Interviewer: The target is a STAS domain-containing protein from Streptomyces.

Target sequence: MDVSSEKQPQDSPGPGQDADSRACVQYAVGDAWVVVAQGEVDMTTIAPLADALNQAAASHPTVVLDASSLTFADSTFLNLLLHVHKATCLRIAAPTHQLMRLFQLTAVDTVLDVRATLAAATRP

Starting minibinder: SREELIEDAAILKRILNRVKRRLRELIREARESGEDTEEARERIQILAQHYLEFMELYRRVLERLAQ

Designer: All structures and effects on binding here are computed estimates, not measurements.

Interviewer: The first step pairs R22L with E56A. Binder Arg22, on helix 1, forms a salt bridge with target Asp42, while Glu56, on helix 2, has no steady contact. What is the expected effect?

Designer: It is expected to enhance binding, so this variant becomes the incumbent, the design later steps build on. Leu22 still rests against Asp42, though the bridge goes, as does binder Arg14's hydrogen bond to target Gln98. The contacts don't explain the gain, and neither substitution can take sole credit.

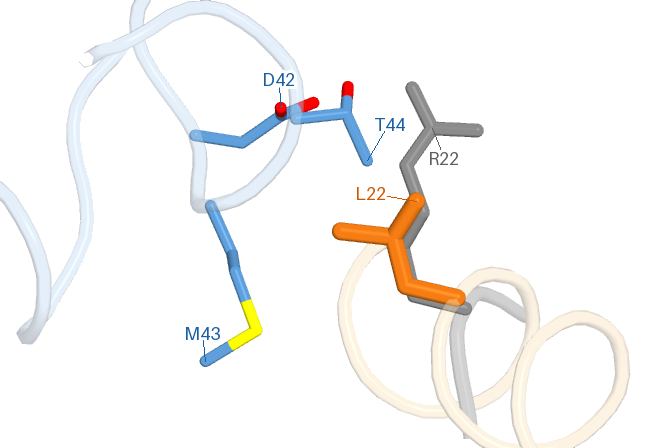
R22L beside target Asp42, Met43 and Thr44, with the old side chain gray, the new orange and target residues blue. These views use one predicted model apiece and draw its polar contacts as dashes; a bond that most other predictions lack is treated as absent in the text.

Interviewer: Binder Asp8, on helix 1, pairs with target Arg101 and touches Leu105. Is D8P likely to make the binder stickier?

Designer: No, likely far less sticky, and the incumbent stays. No reliable bound arrangement emerges. Proline removes the charge and probably distorts the helix.

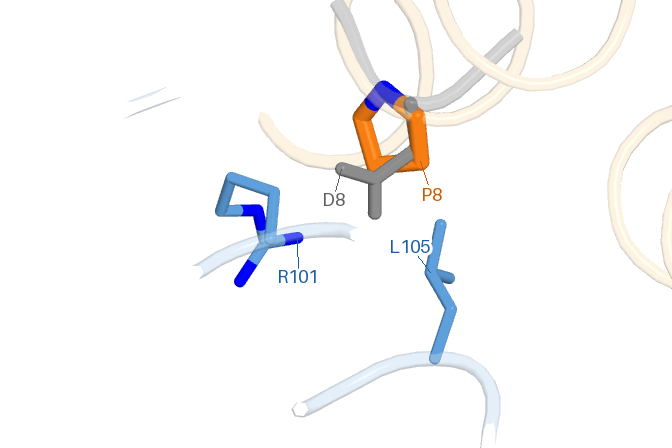
D8P near target Arg101 and Leu105.

Interviewer: Next come L12Y, R18K and F54Y. Binder Leu12 touches target Leu105; Arg18 bridges to target Glu40 and Asp42 and leans on Phe72; Phe54 meets target Asp74, Ser75 and Leu102. Stronger or weaker?

Designer: Much weaker in the prediction, so all are dropped. Tyr12 keeps its contact, Lys18 keeps both bridges, and Tyr54 hydrogen-bonds to Ser75 but leaves Asp74 and Leu102. No single culprit stands out.

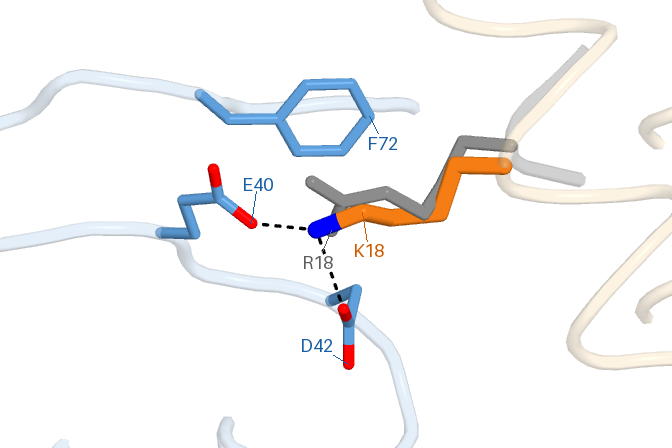
R18K with target Glu40, Asp42 and Phe72.

Interviewer: D8S and R18Q replace the binder's bridges to target Arg101, Glu40 and Asp42. Does the association become less stable?

Designer: Yes, it is modelled as far less stable, and neither is kept. Ser8 still touches Arg101 and Gln18 hydrogen-bonds to Asp42, but neutral groups probably cannot replace the charge pairing.

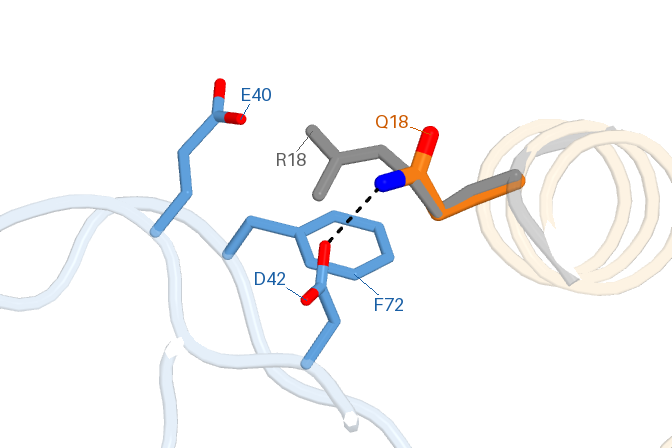
R18Q with target Glu40, Asp42 and Phe72.

Interviewer: Binder Glu7 hydrogen-bonds to target His97, and binder Val61 grazes target Leu105. What should E7N with V61Y do?

Designer: They are expected to diminish binding greatly, so the incumbent stands. Tyr61 settles against Leu105, but Asn7 loses His97, and binder Phe54 leaves target Asp74. Either the shorter side chain or the new ring could be responsible.

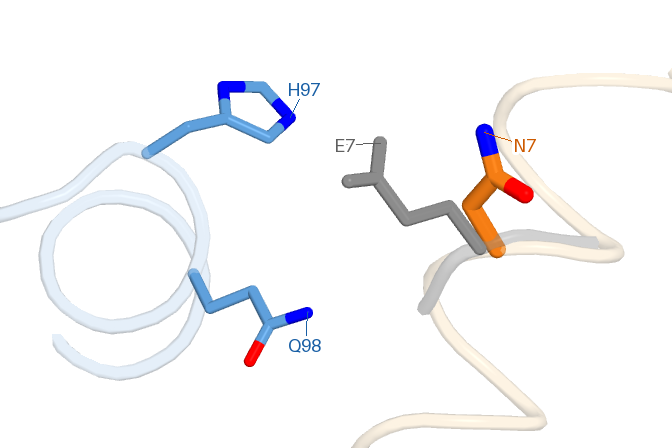
E7N near target His97 and Gln98.

Interviewer: Binder His50, on helix 2, lies against target Ser75. Is H50L likely to be stickier?

Designer: No, likely much less sticky, and it is discarded. Leucine still touches Ser75, which suggests this polar patch needs histidine's shape or hydrogen-bonding ability.

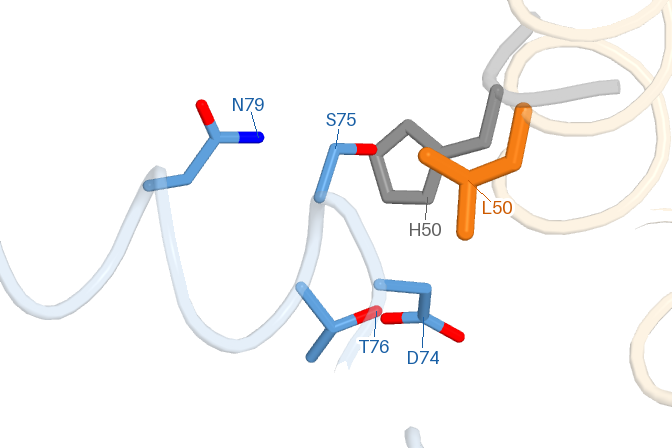
H50L among target Asp74, Ser75, Thr76 and Asn79.

Interviewer: R18A alone trims the helix 1 arginine that reaches target Glu40, Asp42 and Phe72. Stronger or weaker?

Designer: Predicted binding is far weaker, so Arg18 stays. Alanine retains only Phe72, which points to the long, positive side chain between two acids as an anchor.

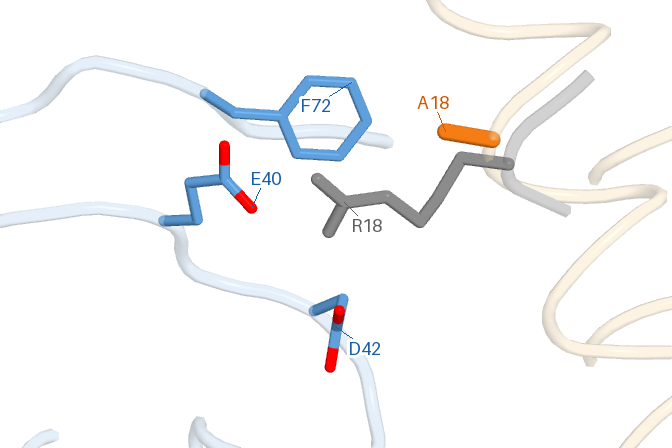
R18A with target Glu40, Asp42 and Phe72.

Interviewer: Binder Glu4 brushes target Arg101, Leu22 touches target Asp42, and Arg43 lies on target Met43. Do E4Y, L22S and R43F destabilize the association?

Designer: Yes, severely in the prediction, and none is retained. The binder cannot be placed with confidence, so there are no contacts to explain it.

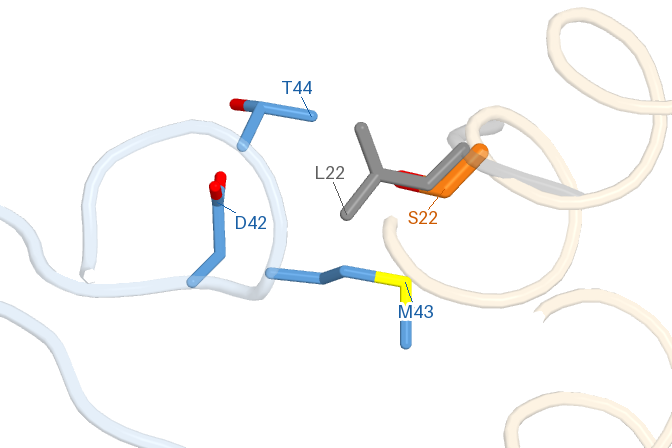
L22S, overlaid on the incumbent's pose, near target Asp42, Met43 and Thr44.

Interviewer: Binder Leu57, on helix 2, skims target Leu105 and Thr106. What is expected of L57K?

Designer: Essentially no effect on predicted binding, so Leu57 remains. Lysine hydrogen-bonds to the Leu105 backbone and rests on Thr106, perhaps gaining only enough to pay for restraining a flexible chain.

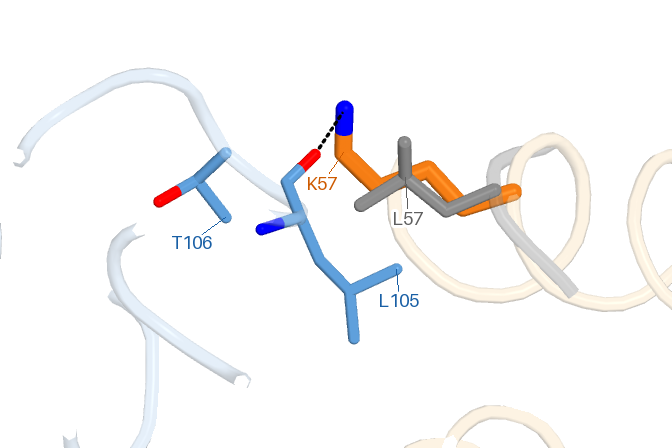
L57K beside target Leu105 and Thr106.

Interviewer: Binder Arg14, on helix 1, bridges to target Glu40, hydrogen-bonds to the Thr71 backbone and touches Phe72. Is R14I stickier?

Designer: No, likely unchanged, and it isn't adopted. Isoleucine keeps only Phe72, so the polar contacts here seem dispensable.

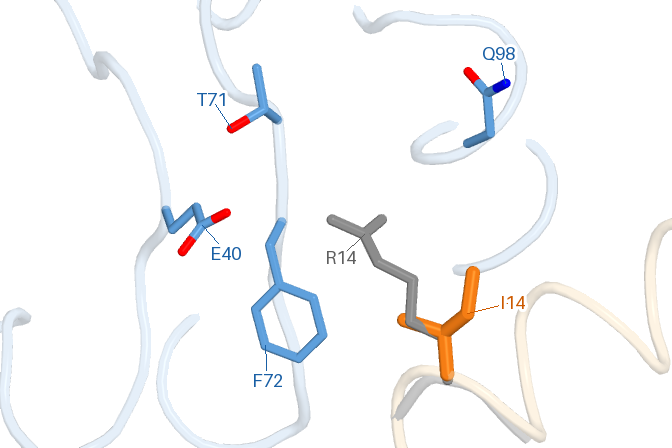
R14I among target Glu40, Thr71, Phe72 and Gln98.

Interviewer: Binder Ile15, on helix 1, sits against target Phe72 and Leu102. Is binding stronger or weaker with I15F?

Designer: Much weaker, as modelled, so Ile15 stays. The ring adds contacts with target Ala73 and Asp74, but binder Arg14 loses target Thr71 and Phe72. The extra bulk probably crowds a snug site.

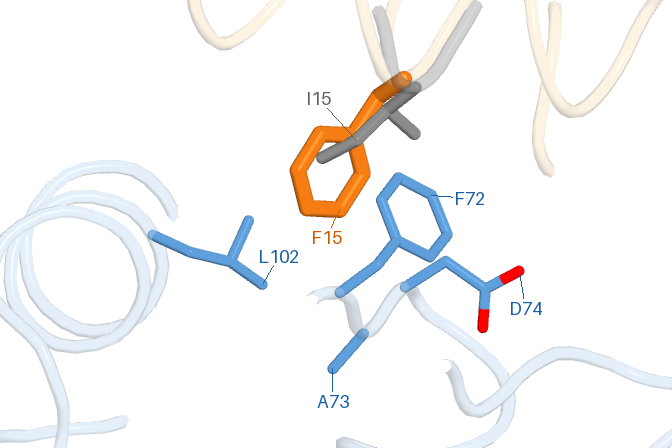
I15F among target Phe72, Ala73, Asp74 and Leu102.

Interviewer: F54E replaces the helix 2 ring touching target Asp74, Ser75 and Leu102. Is the association less stable?

Designer: No, it is predicted to be more stable, making this the incumbent. Despite the like charge of Asp74 nearby, Glu54 hydrogen-bonds to Ser75's side chain and backbone, and binder His50 gains a bond to target Thr76. Ser75 lies at the start of a helix, where a carboxylate is often welcome. Tyrosine bonds to Ser75 too, but is bulky, neutral and seen only alongside other substitutions.

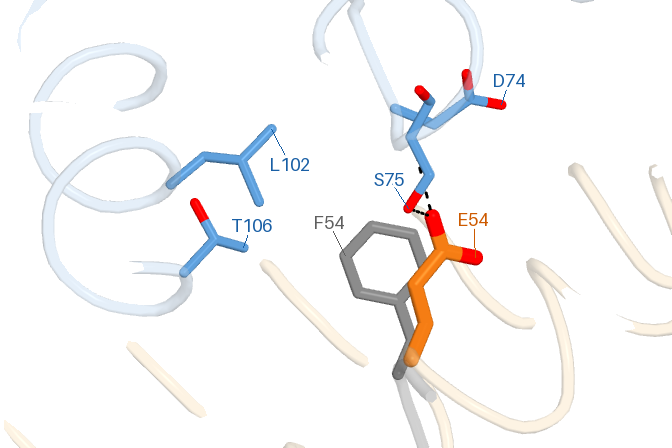
F54E among target Asp74, Ser75, Leu102 and Thr106.

Interviewer: Binder Glu4, early in helix 1, now has no steady contact. What is the expected effect of E4Q?

Designer: Binding is expected to stay about the same, so the incumbent holds. Gln4 reaches target Arg101, apparently to little benefit.

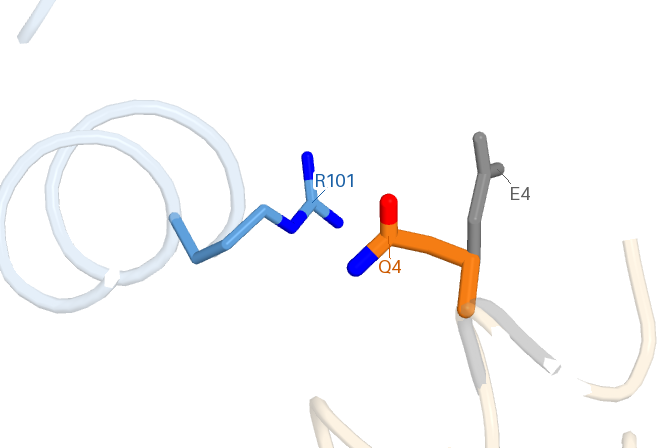
E4Q beside target Arg101.

Interviewer: Now E4Q comes with I6E on helix 1 and A48K on helix 2. None of the old residues steadily touches the target. Stickier?

Designer: Yes, likely stickier, and all three enter the incumbent. Gln4 now hydrogen-bonds to target Arg101, while Glu6 and Lys48 make no lasting contact. Since E4Q alone changes little, one or both presumably help indirectly, perhaps by suiting the binder's exposed surface.

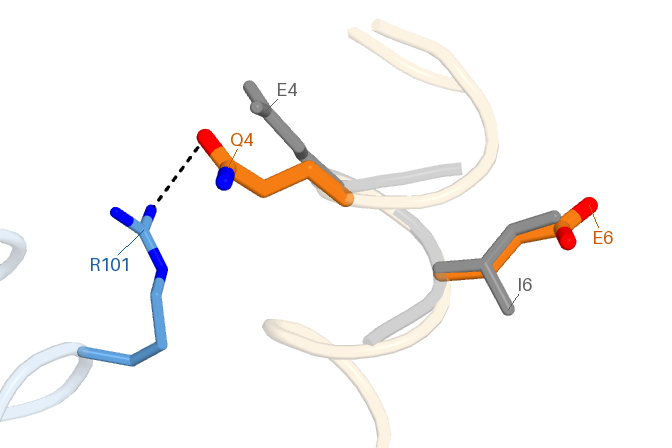
E4Q and I6E, with target Arg101.

Interviewer: Binder Ile46, on helix 2, rests on target Met43, and Leu57 grazes target Leu105 and Thr106. Do I46E and L57K make the association less stable?

Designer: Yes, far less stable by prediction, so both are dropped. Lys57 touches Thr106, Glu46 hardly reaches Met43, and binder Arg43 loses it. Binder His50 also shifts from target Ser75 and Thr76 to Asp74. With L57K neutral earlier, suspicion falls on I46E.

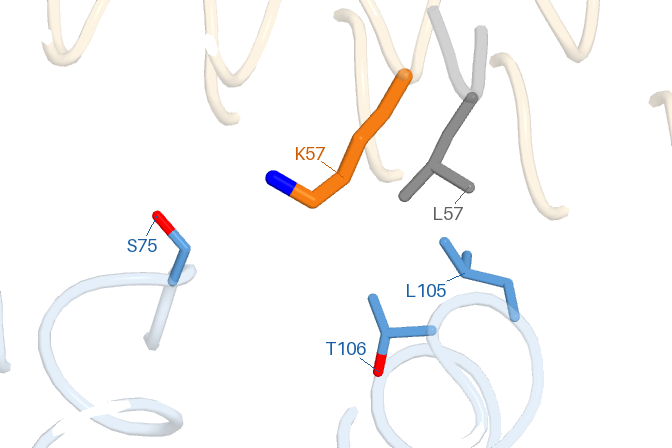
L57K near target Ser75, Leu105 and Thr106.

Interviewer: On helix 1, binder Leu26 just brushes target Met43, and Arg28 has no steady partner. What should L26Y with R28A do?

Designer: They are expected to diminish binding, and neither is kept. Tyr26 lies against target Thr44, while Ala28 stays clear of the target. The contacts leave the loss unexplained.

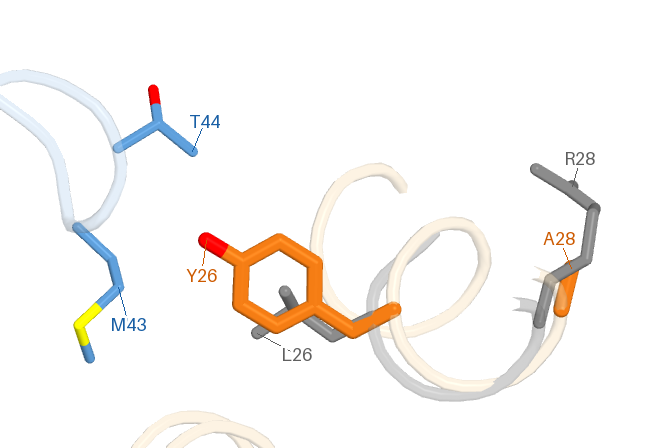
L26Y and R28A, with target Met43 and Thr44.

Interviewer: I46E alone changes the isoleucine on target Met43. Is that likely to be stickier?

Designer: No, likely far less sticky, so Ile46 stays. Glu46 still touches Met43, but binder Arg43 again loses it. A charged group probably makes a poor partner for this hydrophobic side chain.

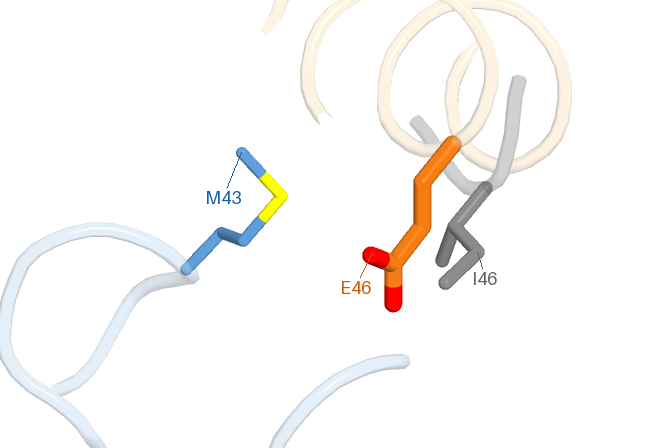
I46E beside target Met43.

Interviewer: Which design is best overall?

Designer: The incumbent carrying E4Q, I6E, R22L, A48K, F54E and E56A. It is predicted to bind far better than the start, with a confidently modelled interface.

Final sequence: SREQLEEDAAILKRILNRVKRLLRELIREARESGEDTEEARERIQILKQHYLEEMALYRRVLERLAQ

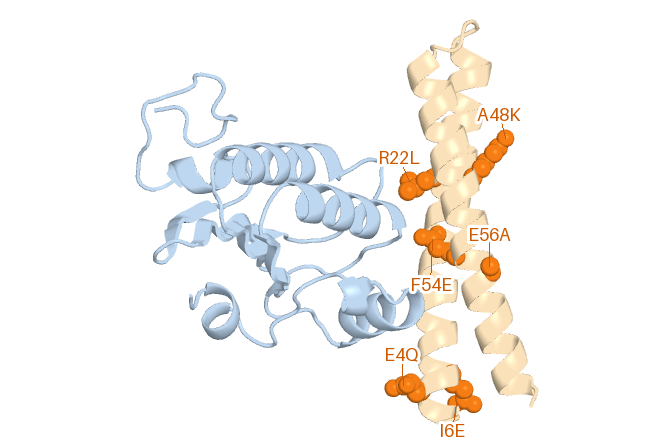
The final complex, with the target pale blue, the binder pale orange and side chains that differ from the start as orange spheres.

Interviewer: What does this target want from a binder?

Designer: On helix 1, the predictions favor arginine at 18 between target Glu40 and Asp42, and a compact hydrophobic residue at 15 against target Phe72 and Leu102. Acids at 7 and 8, facing target His97 and Arg101, also look useful, though the evidence is less clean. On helix 2, they favor a hydrophobic residue at 46 on target Met43, histidine at 50 against target Ser75, Thr76 and Asn79, and glutamate at 54 bonding to Ser75.

Binder positions 14 and 57 appear more tolerant. The predictions argue against proline at 8, an aromatic ring at 15, losing the charge at 18, an acid at 46 and leucine at 50.